The target is proteinase inhibitor I13 from Pentapetalae, possibly a single domain of it: MASICEQVEQGKTSWPELVGETGECAATTIKNENPLVNTRIILEGTVIPLIYICDRVLIWVNDKGITIQTPTIG

The starting binder is an antibody Fv with heavy and light variable domains: VH: QVQLVQSGAEVKKPGASVKVSCKAFGYTFTSNRMHWVRQAPGQGLEWVGWIRPLDGRTNYAQKFQGRVTMTRDTSISTAYMELSRLRSDDTAVYYCARESDYYNTLKIWGQGTMVTVSS VL: DIQMTQSPSSVSASVGDRVTIACRASESVAKFLNWYQQRPGKAPQLLIYAASLLHSGVPSRFSGSGSGTDFTLTINSLQPEDFATYYCQQDLTSPLTFGGGTKLEIK

Predicted complex (target, then binder):
Amino acid sequence: MASICEQVEQGKTSWPELVGETGECAATTIKNENPLVNTRIILEGTVIPLIYICDRVLIWVNDKGITIQTPTIG
Amino acid sequence: QVQLVQSGAEVKKPGASVKVSCKAFGYTFTSNRMHWVRQAPGQGLEWVGWIRPLDGRTNYAQKFQGRVTMTRDTSISTAYMELSRLRSDDTAVYYCARESDYYNTLKIWGQGTMVTVSS
Amino acid sequence: DIQMTQSPSSVSASVGDRVTIACRASESVAKFLNWYQQRPGKAPQLLIYAASLLHSGVPSRFSGSGSGTDFTLTINSLQPEDFATYYCQQDLTSPLTFGGGTKLEIK
Repeated sequence: MASICEQVEQGKTSWPELVGETGECAATTIKNENPLVNTRIILEGTVIPLIYICDRVLIWVNDKGITIQTPTIG
Repeated sequence: QVQLVQSGAEVKKPGASVKVSCKAFGYTFTSNRMHWVRQAPGQGLEWVGWIRPLDGRTNYAQKFQGRVTMTRDTSISTAYMELSRLRSDDTAVYYCARESDYYNTLKIWGQGTMVTVSS
Repeated sequence: DIQMTQSPSSVSASVGDRVTIACRASESVAKFLNWYQQRPGKAPQLLIYAASLLHSGVPSRFSGSGSGTDFTLTINSLQPEDFATYYCQQDLTSPLTFGGGTKLEIK
């Protein structure tokens, strides 16, 4: 039986097409396309701990709520 | 409207088990993780764990590992939390709470289920 | 585990007052910090998420601030319905952990 991290990584792991979409639209799309991940919207420039979480997708947005970098598992 | 409705109050003796249910309404049950949080009388909130209804995967706080089992029945949109080998300090209100869609915060809460453990 | 410490544990205030509640994390939680309001006999309700974002329907007299380890909930111009217990909670890492609560009472 594959670990949860292995199972998650067998699905889609990166969403370059969502740059320019709202963070909420991106979150919905990501969860539909890989239902094993959890999304979290975060404002650009936020300093976060350097930790890898294999079932998390951070969605970095600007002050208008627009996705500014490719959402990717981590 | 999105709503969580929990089973009724329980009175148990030490050593017994209790199973609390949480029925979801108004959303796709498999789309969000379901958390369980408890609150002893006059005390603060304590996270017990979560279940992912899509696949049944769970994550428990270490304190409850080996005593708690979270399950779900997707055909009736219901999550369950079972706590075994009850002791008096398990007396609490047990809440189910659903994650929000975008920030994974505990947005929708059930009304709570009082579980009283006394000899 | 990340421990969350709230202060004060209780506060007495009058309608119209401004109240500040502090929350400190034992290690950085960045902006993974939420605030909940709990009225007696009721389930908690989400007030603020991501440290500073107001949940839908929450009055603008509530505000949250902070990042890292130190966070503040501020209630401007207290109303009668604001007398409740307030909890902070981190959701950066498992286990999710709550502060001990701050009970806001009418003076």

The site centres on a target strand running from Asn38 to Ile42. Around it lie the target's loop residues Pro35 and Leu36, helix residues Glu24 and Ala27, and a nonpolar patch of Ile48, Pro49 and Ile51. Binder residues are always marked heavy or light, and numbering is sequential along each chain, not by an antibody scheme.

The structures are computed and every binding outcome is inferred from them, with nothing measured. Each trial makes one edit to the parent, the best design so far.

## Trial 1: Heavy Leu54

What does tyrosine in place of heavy Leu54, in CDR-H2, do to binding?

Prediction: The edit is predicted to boost binding, and this variant becomes the parent. Leucine touches target Pro35, while tyrosine reaches both Pro35 and Leu36. Heavy Asp55 also comes to rest against target Leu36. The broad ring probably covers this nonpolar stretch of loop more fully.

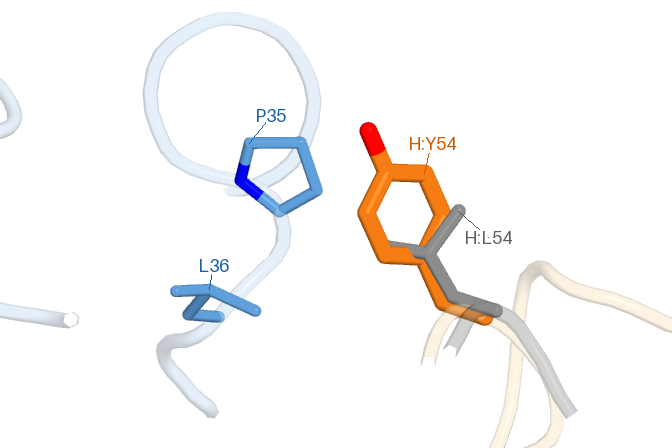
Tyrosine (orange) in place of heavy Leu54 (gray), with target Pro35 and Leu36 (blue). Only one of the repeated predictions is pictured each time, with dashes for its possible hydrogen bonds; the text goes by what most predictions agree on, which may be fewer bonds.

## Trial 2: Heavy Tyr102

How does phenylalanine in place of heavy Tyr102, in CDR-H3, fare?

Prediction: Predicted binding is about the same, so the parent stays. Either ring lies against target Glu24, Ala27 and Ile41, and the backbone-to-backbone hydrogen bond with Ile41 persists. The tyrosine hydroxyl appears to add little.

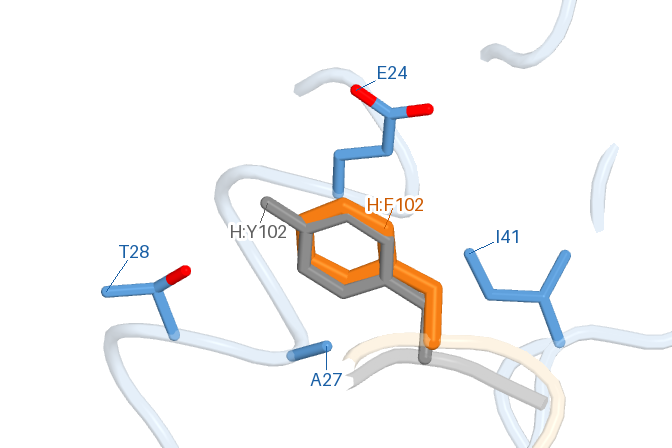
Phenylalanine in place of heavy Tyr102, with target Glu24, Ala27, Thr28 and Ile41.

## Trial 3: Light Leu92

What follows from tyrosine in place of light Leu92, in CDR-L3?

Prediction: A large predicted loss follows, and leucine is kept. Leucine sits against target Pro49 and Ile51, whereas the tyrosine variant cannot be placed on the target with confidence. The ring may be too bulky for this spot, though there are no reliable new contacts to confirm it.

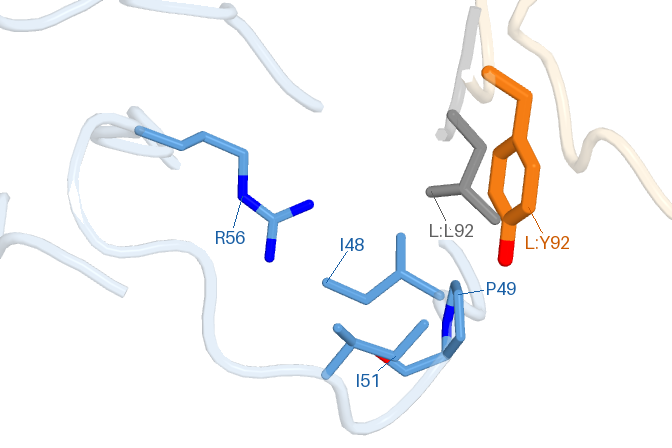
Tyrosine in place of light Leu92, with target Ile48, Pro49, Ile51 and Arg56.

## Trial 4: Light Leu53

Does asparagine in place of light Leu53, in CDR-L2, change binding?

Prediction: It is predicted to diminish binding and is set aside. Neither the nonpolar leucine nor the polar asparagine makes lasting contact with the target, so the contacts do not explain this result.

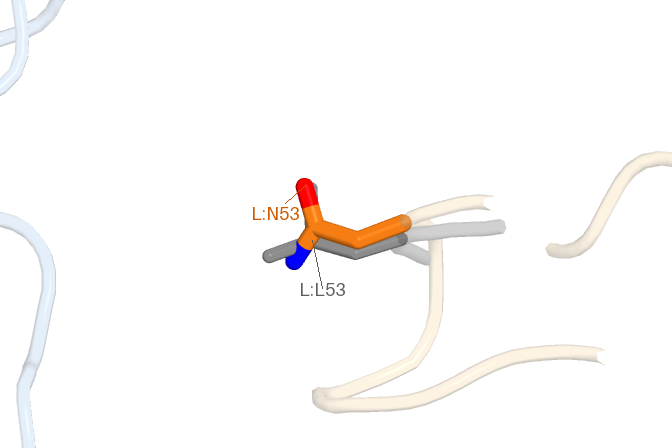
Asparagine in place of light Leu53, with no target residue near enough to show.

## Trial 5: Heavy Tyr54

What happens with isoleucine in place of heavy Tyr54?

Prediction: The predicted loss is large, so tyrosine stays. Isoleucine still meets target Pro35 but no longer reaches Leu36, and a new contact between heavy Arg52 and target Ile4 does not compensate. A shorter side chain that branches near the backbone seems a poor match for this loop.

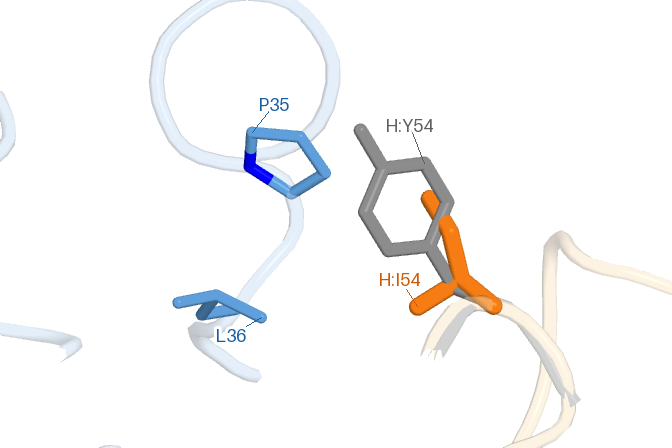
Isoleucine in place of heavy Tyr54, with target Pro35 and Leu36.

## Trial 6: Heavy Arg33

How does binding respond to tyrosine in place of heavy Arg33, in CDR-H1?

Prediction: Tyrosine is predicted to diminish binding sharply, and the parent stands. Arginine lies against target Asn38, but after the edit no dependable arrangement of the complex emerges. A flexible, charged side chain may suit this polar spot better than a rigid ring, although that remains a guess.

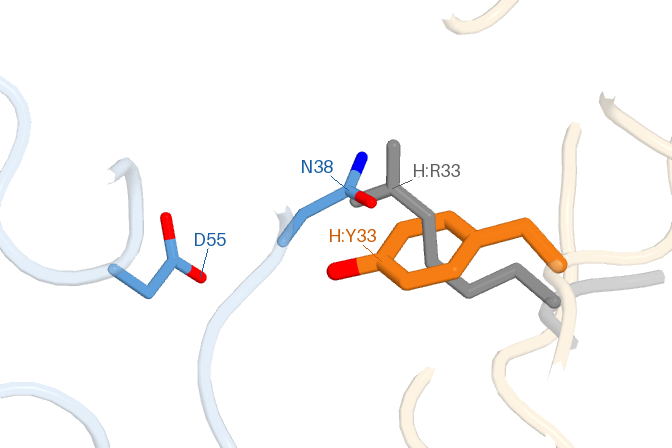
Tyrosine in place of heavy Arg33, with target Asn38 and Asp55.

## Trial 7: Heavy Arg57

What is the effect of glycine in place of heavy Arg57, in CDR-H2?

Prediction: This is a predicted gain, and the edit is carried forward. Arginine touches target Ile4, while glycine has no consistent contact, so the contacts alone do not account for the improvement. Removing a bulky, charged side chain, or freeing the backbone, may help the loop settle.

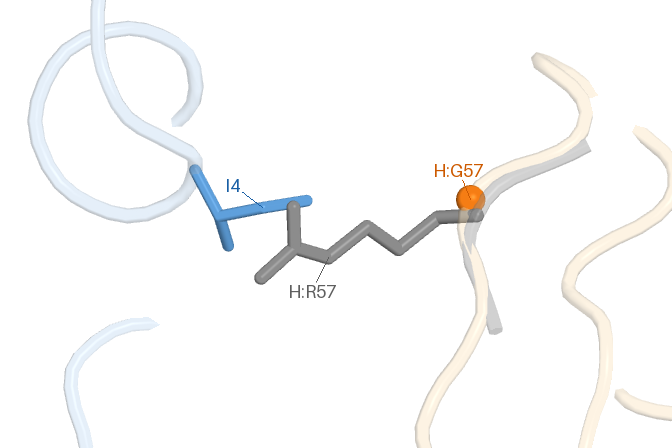
Glycine in place of heavy Arg57, with target Ile4.

## Trial 8: Heavy Tyr54

With heavy Gly57 present, what does leucine in place of heavy Tyr54 do?

Prediction: Going back to leucine is predicted to diminish binding, so tyrosine remains. Contact with target Leu36 disappears and Pro35 is retained, while elsewhere light Lys31 settles against target Thr46. As in trials 1 and 5, spanning both loop residues appears to be the ring's advantage.

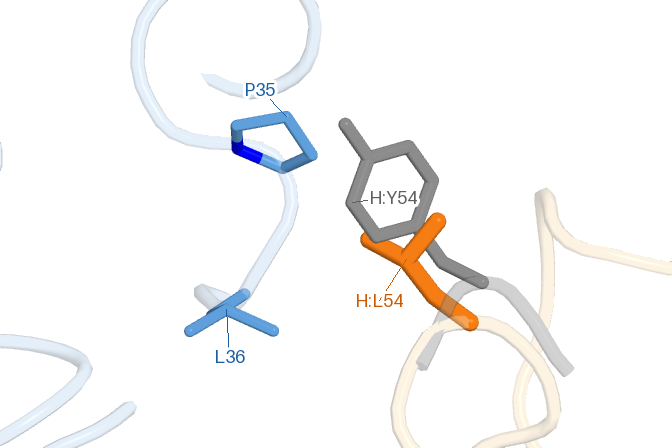
Leucine in place of heavy Tyr54, with target Pro35 and Leu36.

## Trial 9: Light His55

Does alanine in place of light His55, in CDR-L2, change binding?

Prediction: No clear change is predicted, and the parent keeps histidine. Neither residue holds a contact with the target, which fits a side chain that can be trimmed with little consequence.

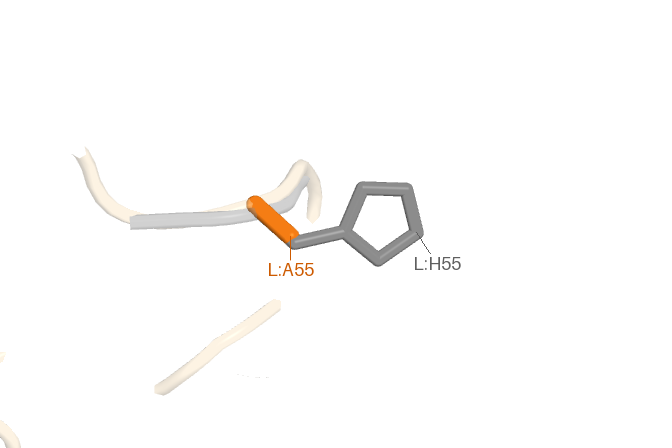
Alanine in place of light His55, with no target residue near enough to show.

## Trial 10: Light Ser28

What comes of leucine in place of light Ser28, in CDR-L1?

Prediction: Predicted binding holds roughly level, and the edit is not kept. Serine only grazes target Pro49, whereas leucine rests against Ile48 and Pro49. The nonpolar pairing makes chemical sense, but it may be too exposed to contribute much.

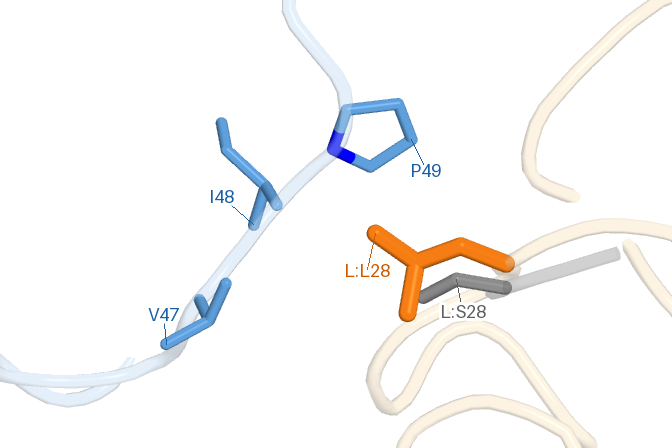
Leucine in place of light Ser28, with target Val47, Ile48 and Pro49.

## Trial 11: Light Lys31

How does threonine in place of light Lys31, in CDR-L1, fare?

Prediction: Threonine is predicted to boost binding and joins the parent. By this stage lysine only brushes target Arg40 and Thr46. Threonine hydrogen-bonds to Arg40 through its own backbone, while light Asp91 loses its salt bridge to that arginine. A backbone bond needs no particular side chain, so the benefit may lie in how compact threonine shapes the loop.

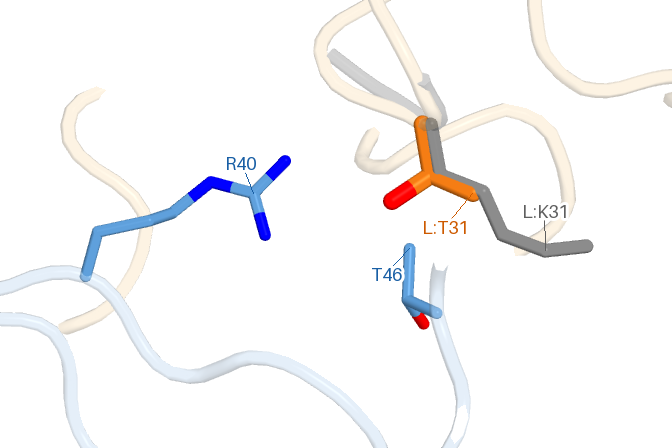
Threonine in place of light Lys31, with target Arg40 and Thr46.

## Trial 12: Heavy Tyr103

What happens with arginine in place of heavy Tyr103, in CDR-H3?

Prediction: The result is a large predicted loss, and tyrosine is retained. Its ring lies along target Arg40 and Ile41, and arginine trades that packing for a hydrogen bond to the Ile41 backbone.

Hydrogen bonds are lost between heavy Tyr102 and target Ile41, heavy Asn104 and target Thr39, and light Thr31 and target Arg40. Heavy Asn104 and light Asp91 gain contacts with target Arg40, including a salt bridge from the aspartate, but these fall short. Losing the ring and adding a positive charge near another probably unsettles the grip on the strand.

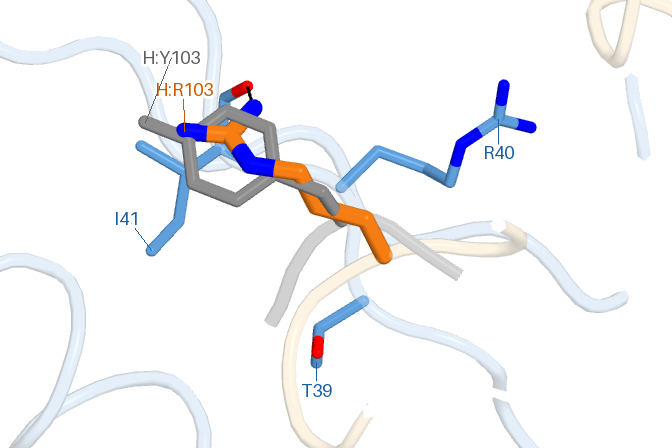
Arginine in place of heavy Tyr103, with target Thr39, Arg40 and Ile41.

## Trial 13: Heavy Tyr103

What about uncharged glutamine in place of heavy Tyr103?

Prediction: It too is predicted to diminish binding greatly and is dropped. Glutamine touches target Asn38 and Arg40 and bonds backbone to backbone with Thr39, but gives up Ile41. The binder shifts, bringing heavy Asp101 to target Ala27 and Thr28, while heavy Arg33 leaves target Asn38 and heavy Arg52 leaves target Leu36. Charge alone therefore seems not to explain this position's sensitivity.

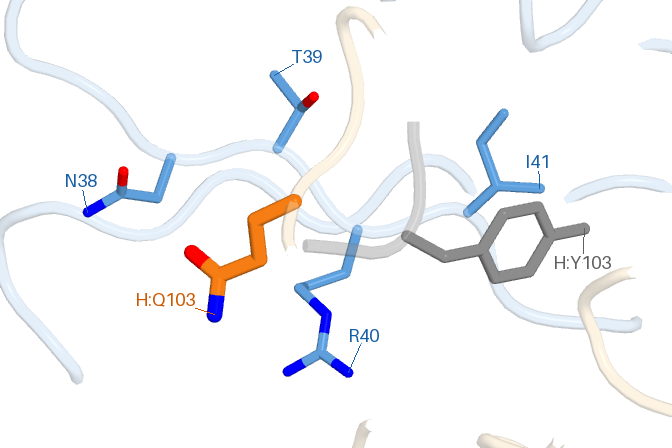
Glutamine in place of heavy Tyr103, with target Asn38, Thr39, Arg40 and Ile41.

## Trial 14: Heavy Tyr103

How does the shorter asparagine in place of heavy Tyr103 compare with the parent?

Prediction: Another large predicted loss leaves the parent unchanged. Asparagine keeps contact with target Arg40 but replaces packing against Ile41 with a hydrogen bond to its backbone. The binder again moves: heavy Asp101 gains bonds to target Thr28 and Thr39, but heavy Arg33 parts from target Asn38, and heavy Arg52 loses its bonds to target Leu36 and Asp55. Together, these replacements suggest that the ring holds the binder in register.

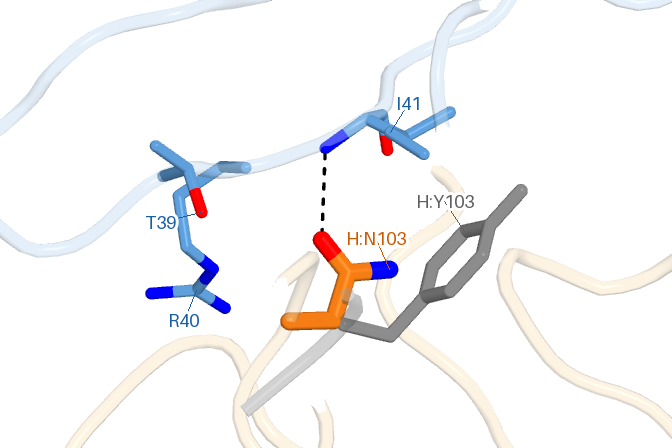
Asparagine in place of heavy Tyr103, with target Thr39, Arg40 and Ile41.

## Trial 15: Light Ala50

What does aspartate in place of light Ala50, in CDR-L2, do?

Prediction: Binding is predicted to be essentially unchanged, so alanine stays. Alanine scarcely reaches target Arg40, whereas aspartate forms a salt bridge with it. That arginine also gains a hydrogen bond with the backbone of heavy Tyr103 and loses the one with light Thr31. This exchange, and the cost of stripping water from charged groups, may cancel the bridge's benefit.

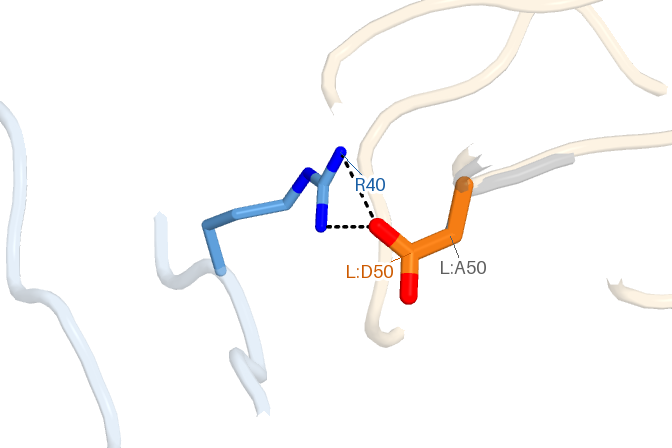
Aspartate in place of light Ala50, with target Arg40.

## Trial 16: Light Thr31

What is the effect of alanine in place of light Thr31?

Prediction: Alanine brings a predicted loss and is not adopted. The backbone hydrogen bond to target Arg40 survives, and light Asp91 even regains its salt bridge, so the contacts do not explain the decline. Threonine's side chain apparently offers something that neither alanine nor lysine does, perhaps support for the loop's shape.

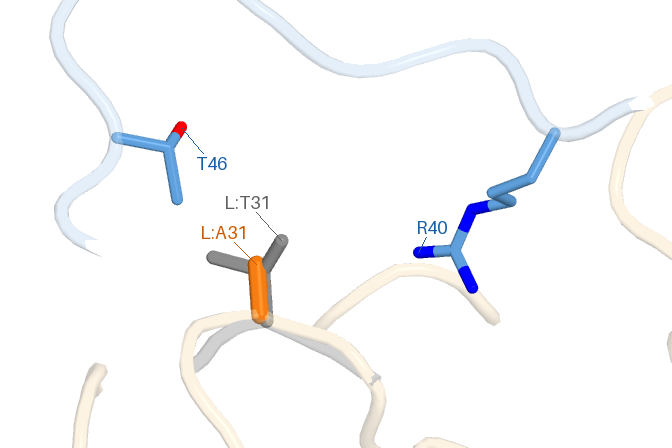
Alanine in place of light Thr31, with target Arg40 and Thr46.

## Trial 17: Heavy Asn104

How does binding respond to tryptophan in place of heavy Asn104, in CDR-H3?

Prediction: The edit is predicted to diminish binding, and asparagine remains. Both residues touch target Asn38 and hydrogen-bond to the Thr39 backbone. Tryptophan adds contact with target Arg40 and Arg56 but forfeits the hydrogen bond to Asn38, and heavy Arg52 loses its bond to the backbone of target Leu36. A precise polar fit seems to matter more here than extra surface.

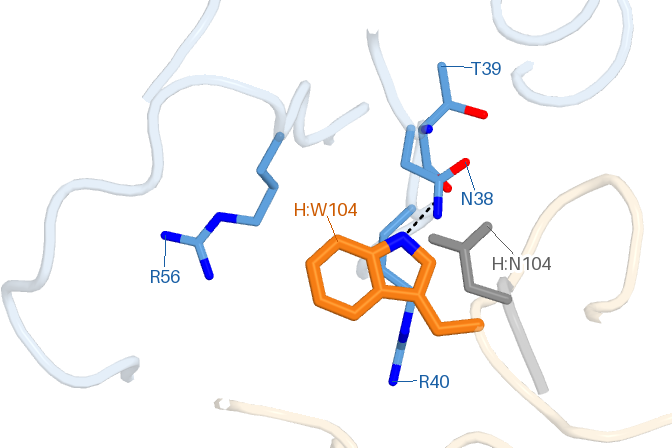
Tryptophan in place of heavy Asn104, with target Asn38, Thr39, Arg40 and Arg56.

## Trial 18: Heavy Ser31

What follows from asparagine in place of heavy Ser31, in CDR-H1?

Prediction: Little difference is predicted, and the parent stands. Serine makes only glancing contact with target Lys31, while asparagine bonds to it through its own backbone. That hydrogen bond may simply replace one with water.

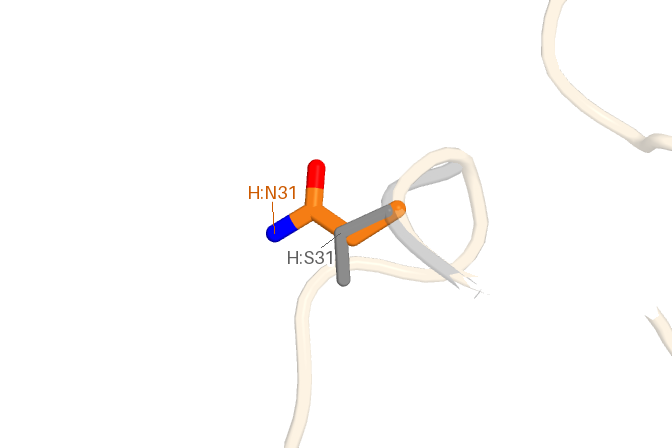
Asparagine in place of heavy Ser31, with no target residue near enough to show.

## What the predictions favor

The best design is the parent formed in trial 11. It carries tyrosine in place of heavy Leu54, glycine in place of heavy Arg57 and threonine in place of light Lys31. Its predicted gain over the start is large, and its interface is modelled with confidence.

Its sequence is: VH: QVQLVQSGAEVKKPGASVKVSCKAFGYTFTSNRMHWVRQAPGQGLEWVGWIRPYDGGTNYAQKFQGRVTMTRDTSISTAYMELSRLRSDDTAVYYCARESDYYNTLKIWGQGTMVTVSS VL: DIQMTQSPSSVSASVGDRVTIACRASESVATFLNWYQQRPGKAPQLLIYAASLLHSGVPSRFSGSGSGTDFTLTINSLQPEDFATYYCQQDLTSPLTFGGGTKLEIK

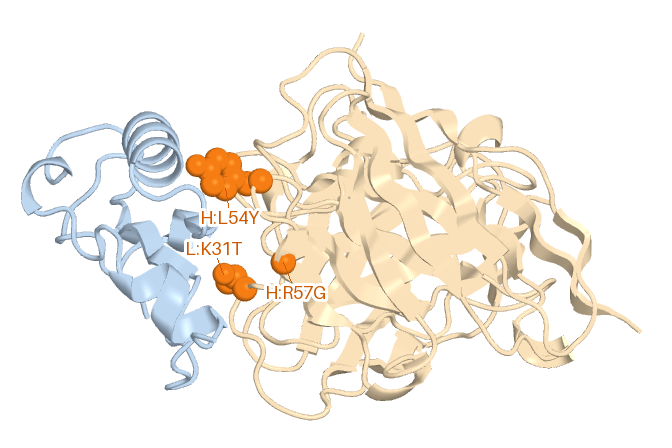
The whole final complex, with the target pale blue, the binder pale orange and the side chains that differ from the start as orange spheres.

The predictions favor a binder whose CDR-H3 grips the target strand. That means an aromatic ring at heavy 102, with or without a hydroxyl, tyrosine at heavy 103 against target Arg40 and Ile41, and a small, hydrogen-bonding asparagine at heavy 104 for target Asn38 and Thr39.

Around this core, they favor arginine at heavy 33, tyrosine at heavy 54 across target Pro35 and Leu36, glycine at heavy 57, threonine at light 31, and leucine at light 92 against target Pro49 and Ile51. Light Leu53 is preferred to asparagine despite having no lasting contact. Heavy Arg52, heavy Glu99 and light Phe32 also support the modelled interface, though no trial varies them.

The edits to avoid most are polar or charged replacements for the ring at heavy 103, isoleucine at heavy 54, and tyrosine at heavy 33 or light 92. Tryptophan at heavy 104 carries a smaller predicted cost. Neither an added salt bridge to target Arg40 nor extra nonpolar contact from light 28 brings a predicted gain, so this target appears to reward a close fit along its strand and neighbouring loops more than added contacts as such.